The target is a FAS1-like dehydratase domain-containing protein from Alcaligenaceae, possibly just one domain of it. Its binding site combines an exposed strand edge with neighboring helices and loops.

Target sequence: MSSLLISKWRESFQIEARQLNAYLASVGGGHPVHSSKELAVRAGFKSTPLPGIQIVGAALAVLTRQMAAFPIKLLDVNSNFLHPILPGDEIHLTWLLDPDSVKETRRYIEGQYTAACELDNAIKAATMHIRLRVVVHG

Starting minibinder, 74 residues: MEVDITVKLKDGTVKRMRFKVKYEDDDEDDFARILSAADDFDFEPGVSVNIRFPGDDVEEVREFLRFLVRLRRR

Predicted starting complex, target first:
Amino acid sequence: MSSLLISKWRESFQIEARQLNAYLASVGGGHPVHSSKELAVRAGFKSTPLPGIQIVGAALAVLTRQMAAFPIKLLDVNSNFLHPILPGDEIHLTWLLDPDSVKETRRYIEGQYTAACELDNAIKAATMHIRLRVVVHG
Amino acid sequence: MEVDITVKLKDGTVKRMRFKVKYEDDDEDDFARILSAADDFDFEPGVSVNIRFPGDDVEEVREFLRFLVRLRRR
């Protein structure tokens, strides 16, 4: 088994309202539902939901930190948003490598990972599937 | 760097967005534009978002990921 591709990683984290607001300021907004509690409530949320892409970025940061020794080429990310995640929710993230997806060449190791973000009571709020390459010769 | 984003809405509608980002001094403005466009759709259950990086641009994709990671830490 390649030691460069971690087979499994689990981590819990939160994104607070301060971090949501900083994200929105950095990207120049996004849909108003993320910044207006009035609009969020009218749309059926208890508060301003986190942008799904912020969740994807946080999840990718967890995985790539575990593989920081080598350059990583991200080929694609497919994300499904299943349940809203609000600021302060505890997010339980699990990354799993598909061992049958691993392909190794002289220049890189390619693999596919799946992730789930679960809230308390095992509510599945988001899933991700990614393809990546770890570059082993520069 | 090329970034292809496909959003599939709950009703089956598919929206496609394509971005070309040159690796120059203004990269963060382009990264912000890409993220803002995707964030217009990513809050309702039943939405899927696919992000593809079809080129061979390793360093630009790493810088995009670092931008995303930095935003989380704030």

The binder's third strand and the following loop pair with the target's backbone from Leu75 to Phe81. Its first helix and the loop after it lie against target Tyr23, Val27, His34 and Ile53, while its second helix reaches target Gly57 through Ala61. All structures and binding effects here are computed, not measured. Each mutant is built on and compared with the working design, meaning the best one so far.

## Mutant 1: S48P

With S48P in place, predicted binding is far weaker than for the starting design. Binder Ser48 sits in the pairing strand against target Asn80, and the mutant has no reliably modelled pose. Proline lacks an amide hydrogen and restricts the backbone, so it probably distorts that strand.

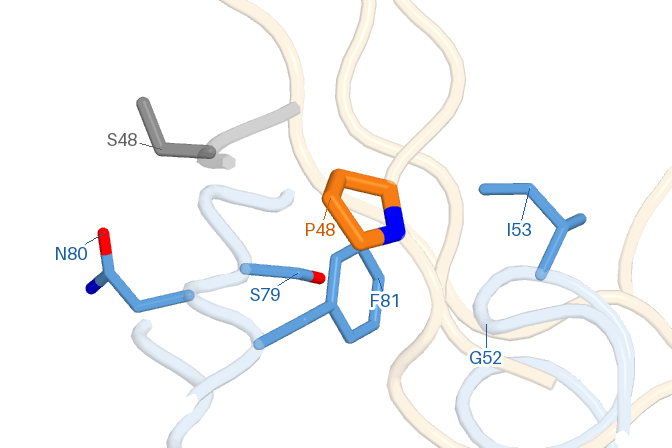
S48P laid onto the earlier pose, with the old side chain gray, the new one orange, and target residues including Ser79, Asn80 and Phe81 blue. These views use one predicted model apiece and draw its polar contacts as dashes; the discussion ignores those that don't recur across predictions.

## Mutant 2: F43Q+F53I

Taken together, F43Q+F53I appear to strongly disfavor predicted binding. Binder Phe43 normally rests against target His31, Val33, His34 and Phe45, and binder Phe53 against target Leu74. Without these two loop aromatics, no dependable pose emerges. Lost packing is plausible, but the blame can't be divided between the changes.

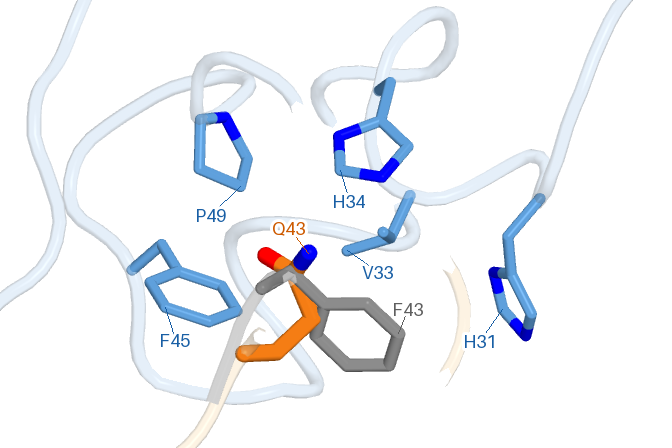
F43Q with target His31, Val33, His34 and Phe45.

## Mutant 3: S48K

The S48K binder is predicted to bind more weakly than the working design. Lysine keeps serine's contact with target Asn80. Elsewhere, the binder's first helix gains packing while its Asp42 stops packing against target Ile53. These mixed shifts don't clearly explain the drop.

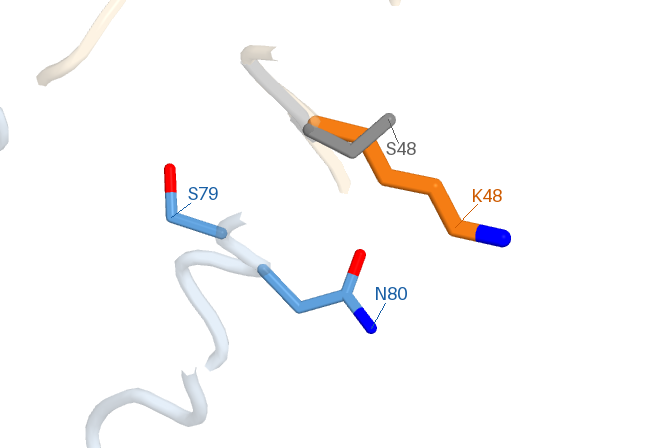
S48K beside target Ser79 and Asn80.

## Mutant 4: L71R

In predicted binding, L71R underperforms the working design. Leu71, in the binder's second helix, lies against target Tyr23, whereas arginine only grazes target Ala22 and Ser26. Giving up a nonpolar contact with an aromatic ring probably costs more than new contacts elsewhere on the helix recover.

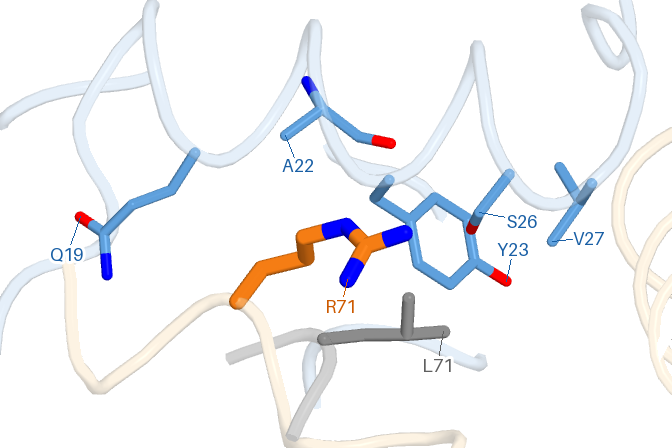
L71R near target Ala22, Tyr23 and Ser26.

## Mutant 5: A32L

The computed effect of A32L is to reduce binding. Ala32, in the binder's first helix, touches target Val27, and leucine reaches target Ser26 as well. Contacts also appear elsewhere, so the loss has no obvious cause. More contact doesn't guarantee a better design.

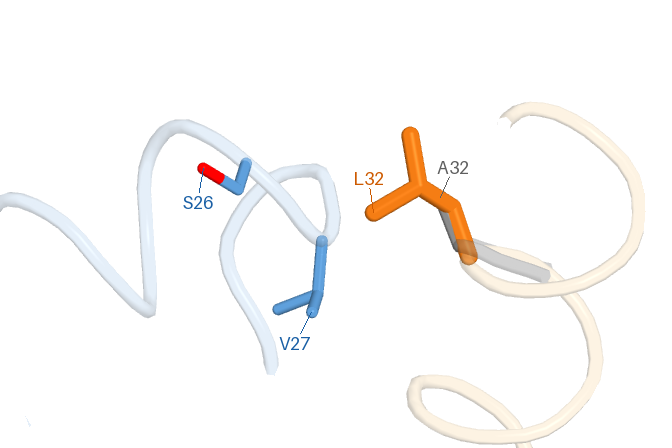
A32L against target Ser26 and Val27.

## Mutant 6: V49F

With V49F in place, binding is expected to weaken. This binder strand position keeps its backbone bond to target Ser79 and its packing against target Phe81, and now reaches target Ile53. However, binder Asp39, Asp40 and Asp42 all lose contacts, suggesting that the larger ring disturbs the neighboring loop.

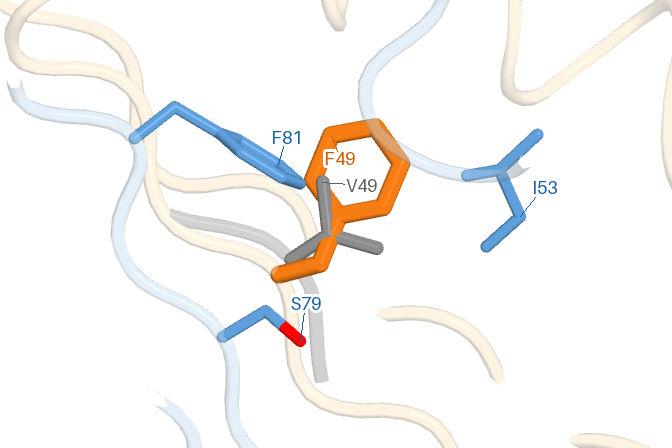
V49F with target Ile53, Ser79 and Phe81.

## Mutant 7: R52W

Taken on its own, R52W appears to disfavor modelled binding. Both side chains lie against target Asp76 from the end of the binder's pairing strand, so the contacts offer no explanation. A positive side chain may simply suit that acidic neighbor better than an indole does.

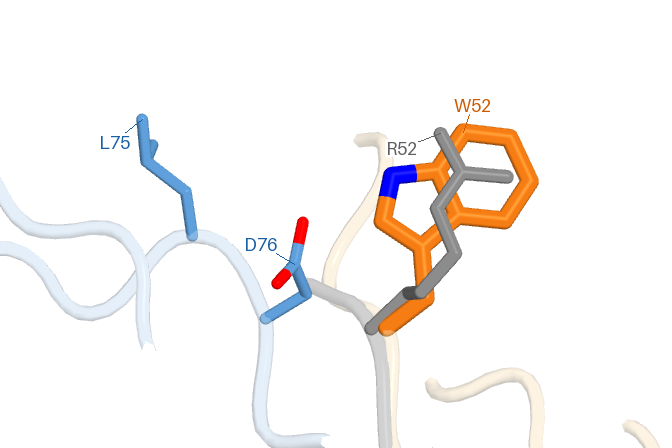
R52W beside target Leu75 and Asp76.

## Mutant 8: F43M

The F43M binder is predicted to bind about as strongly as the working design, and the change isn't kept. Methionine leaves the ring's patch around target His34 for target Gly52 and Phe81, while binder Asp39 and Asp42 lose backbone hydrogen bonds. The flexible side chain may compensate by finding other packing.

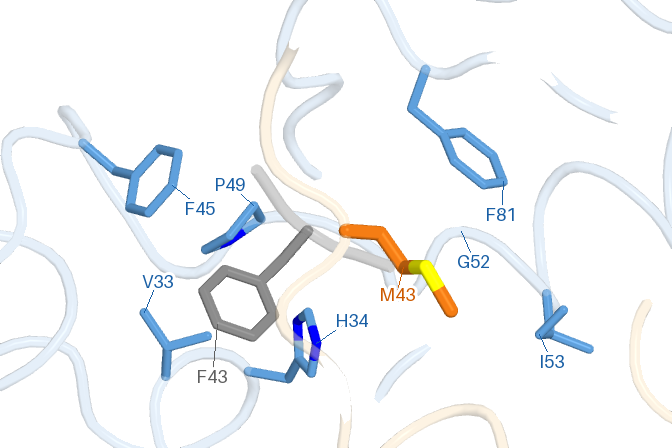
F43M among target His34, Phe45, Gly52 and Phe81.

## Mutant 9: N50L

In predicted binding, N50L outperforms the working design and is carried forward. Binder Asn50 hydrogen-bonds to the backbone of target Val77, whereas leucine rests against target Asn78. Leucine generally suits a strand better than asparagine does, and that preference plus the new packing may outweigh the lost bond.

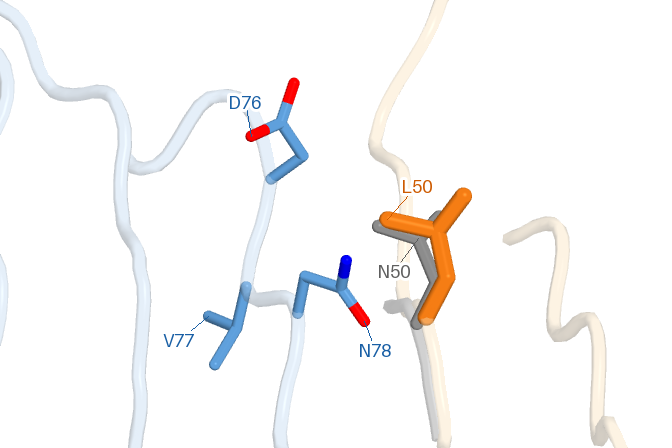
N50L across from target Asp76, Val77 and Asn78.

## Mutant 10: S36M

Relative to the working design, now carrying N50L, S36M is predicted to reduce binding. Ser36, in the binder's first helix, only skims target Val27 and Gly30, and methionine likewise skims target Val27 and Gly28. The extra bulk finds little to hold, and binder Asp39 loses its backbone bond to target His34, which may explain the decline.

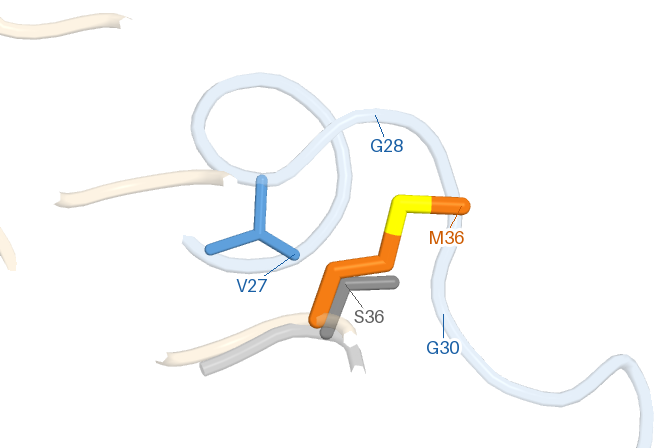
S36M near target Val27, Gly28 and Gly30.

## Mutant 11: F43L

With F43L in place, computed binding is far weaker. Binder Phe43 fits against target His31, Val33, His34 and Phe45, but the leucine mutant can't be placed with confidence. Hydrophobicity alone seems insufficient here. Branched leucine may offer neither the ring's flat surface nor methionine's flexible reach.

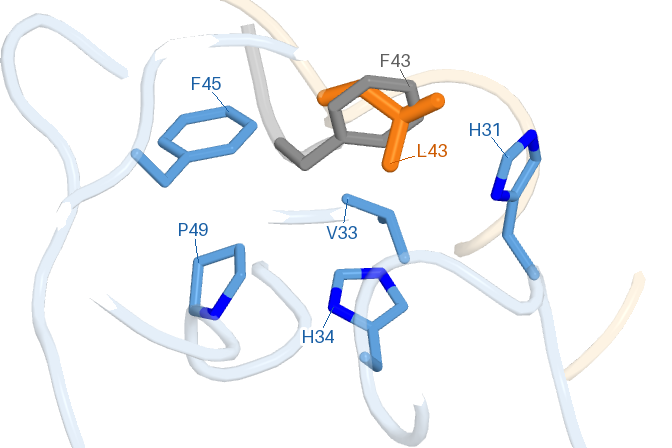
F43L with target His31, Val33, His34 and Phe45.

## Mutant 12: R62Q

Taken on its own, R62Q appears to favor predicted binding, and it joins N50L in the working design. This second-helix position still touches target Pro71. Binder Asp39 loses packing against target Pro51 but gains a backbone bond to target His31, and binder Phe53 gains one to target Lys73. A smaller, neutral side chain may let the binder settle better.

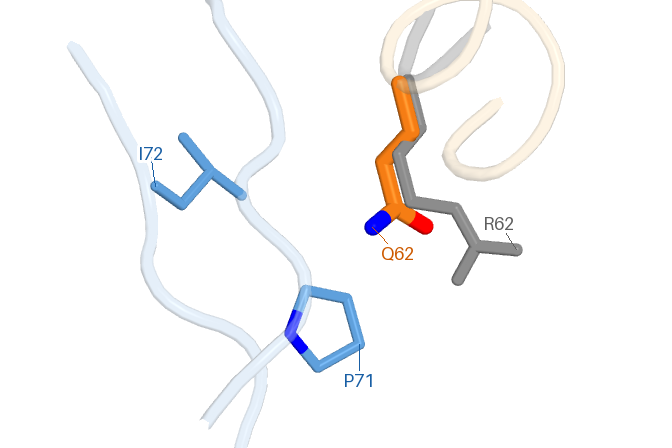
R62Q beside target Pro71 and Ile72.

## Mutant 13: V47T

The V47T binder is expected to bind about as well as the working design, which stays unchanged. Threonine preserves this strand position's backbone pairing with target Phe81, although binder Phe53 loses its bond to target Lys73. The similar beta-branched shape probably explains the tolerance.

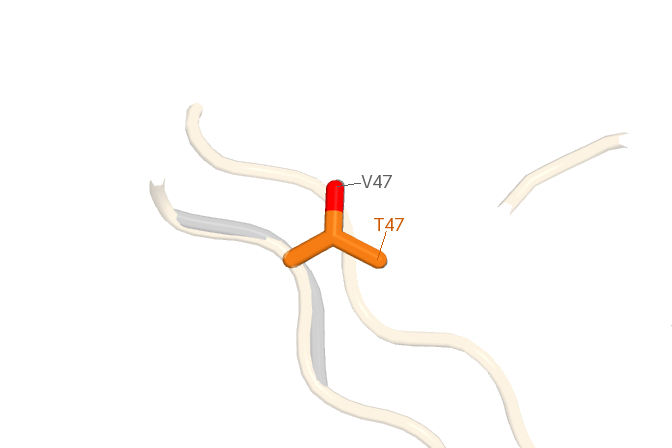
V47T, with no target residue close enough to be drawn.

## Mutant 14: Q62F

In modelled binding, Q62F falls far short of the working design. Binder Gln62 sits against target Pro71, while phenylalanine merely brushes target Ile72. The backbone bonds gained with R62Q also disappear. A rigid ring seems to fit here less well than either flexible polar side chain.

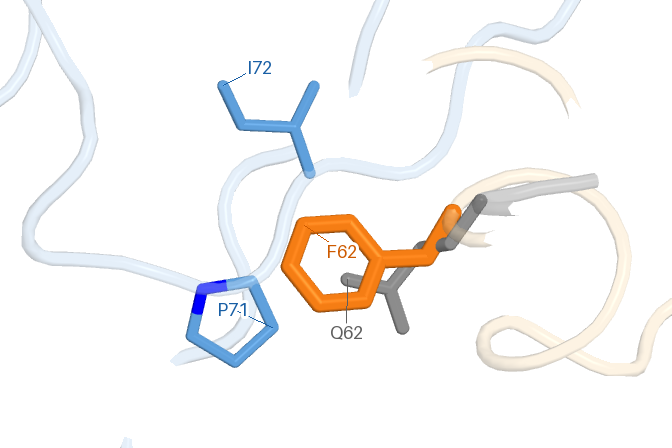
Q62F near target Pro71 and Ile72.

## Mutant 15: L68K

The predicted effect of L68K is a large reduction in binding. Leu68, in the binder's second helix, covers target Gly57, but lysine makes only glancing contact with target Gln19. Binder Leu35, Asp39 and Asp42 lose contacts too. Glycine leaves a shallow hollow on a helix, which probably suits leucine much better than a charged group.

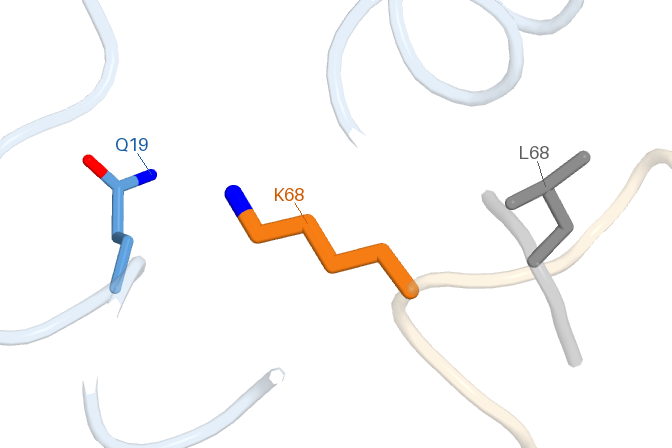
L68K near target Gln19, with the old binder laid onto the new pose.

## Mutant 16: R72V

With R72V in place, predicted binding is about the same, and the change isn't kept. Binder Arg72 touches target Ala58 and Ala61 but sits near the like-charged target Arg65. Valine removes that pairing and contacts target Gln54, Gly57 and Ala58. Any benefit may be offset by binder Asp39 losing its backbone bond to target His31.

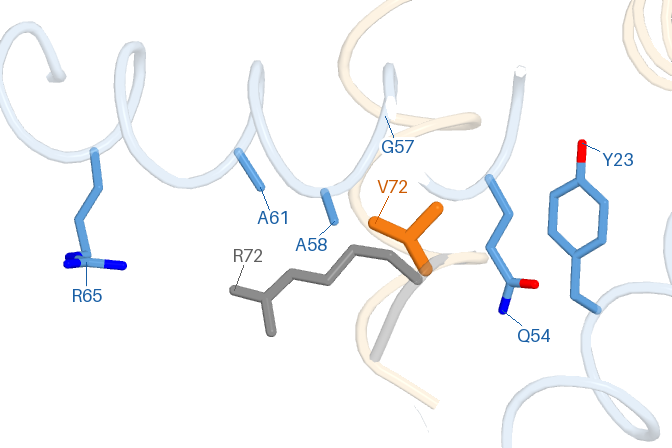
R72V with target Gln54, Gly57, Ala58, Ala61 and Arg65.

## Mutant 17: E44Q+L68A

As a pair, E44Q+L68A appear to strongly disfavor computed binding. Binder loop position 44 hardly reaches target Phe81 with either side chain. Binder Ala68 gives up leucine's contact with target Gly57 and finds no lasting replacement, while binder Asp39, Asp42 and Pro45 also lose contacts. Given L68K, losing leucine is the likelier cause, though this mutant doesn't isolate it.

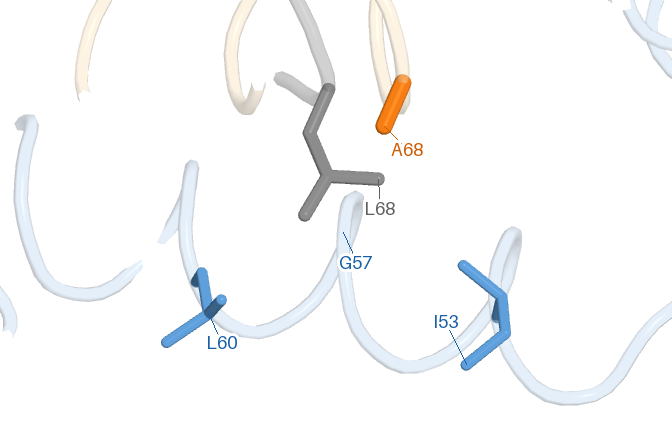
L68A with target Ile53, Gly57 and Leu60.

## Mutant 18: D40N+D56W

The D40N+D56W binder is predicted to bind more strongly than the working design, and both loop changes are carried forward. Binder Asn40 keeps the bond to the backbone of target His31, and binder Trp56, like the aspartate before it, only grazes target Lys73.

Contacts shift nearby: target Tyr23 trades binder Asp39 for binder Leu35, and binder Val47 gains packing against target Phe81. That repacking or the reduced negative charge may help, but neither change can be credited alone.

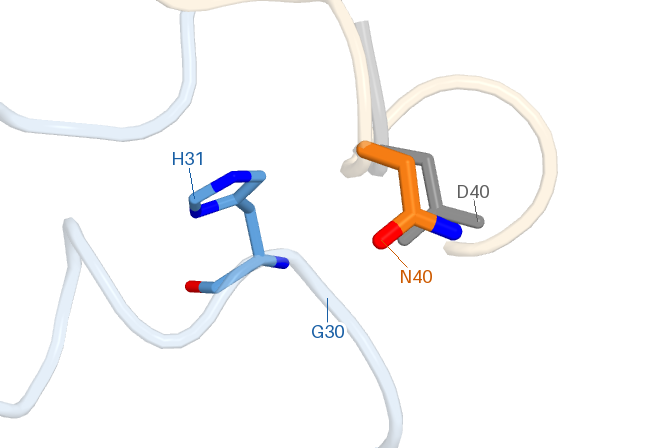
D40N beside target Gly30 and His31.

## Mutant 19: P45R

In predicted binding, P45R underperforms the working design by a wide margin. Binder Pro45 leans on target Leu82 just before the pairing strand, whereas arginine scarcely meets target Phe81 and Leu82. The pose shifts, and binder Leu35 and Asp39 lose contacts. Proline probably both supplies packing and holds the loop in shape.

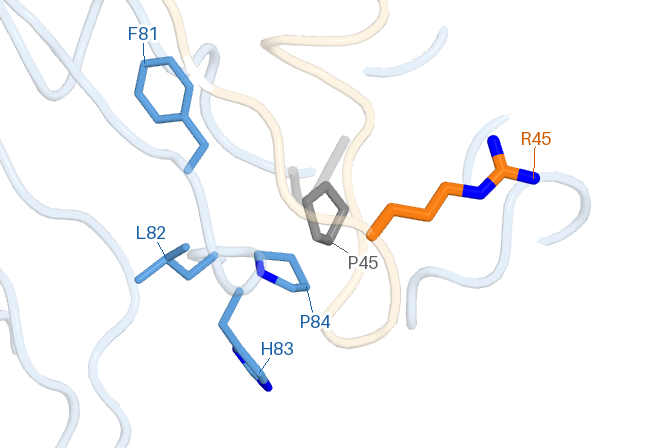
P45R near target Phe81, Leu82, His83 and Pro84.

## What the predictions favor

The best design carries D40N+N50L+D56W+R62Q. It is predicted to bind far better than the starting design, and its interface is modelled with confidence.

Final sequence: MEVDITVKLKDGTVKRMRFKVKYEDDDEDDFARILSAADNFDFEPGVSVLIRFPGWDVEEVQEFLRFLVRLRRR

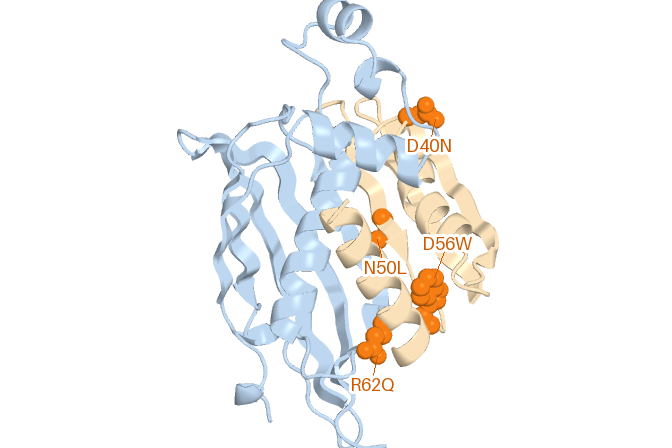
The whole final complex, with the target pale blue, the binder pale orange, and the side chains introduced by D40N+N50L+D56W+R62Q as orange spheres.

The predictions favor a binder strand that pairs with target Leu75, Val77, Ser79 and Phe81. Along that binder strand, leucine beats asparagine at 50, valine and threonine both work at 47, and arginine beats tryptophan at 52, beside target Asp76. They disfavor lysine and especially proline at 48, along with phenylalanine at 49.

In the preceding binder loop, Asp42 hydrogen-bonds to the backbone of target Gly52 and Ile53, though no mutant tests it. Binder position 43 suits phenylalanine or methionine but not leucine, and position 45 does much better with proline than with arginine. Asparagine at 40 and tryptophan at 56 are supported only as a pair.

On the binder's second helix, the predictions favor leucine at 68, over target Gly57 and Leu60, and at 71, against target Tyr23 and Val27. Glutamine is the best residue tried at binder position 62, while 72 accepts arginine or valine. The changes to avoid on this helix are phenylalanine at 62, a positive charge in place of either leucine, and probably a much smaller side chain at 68.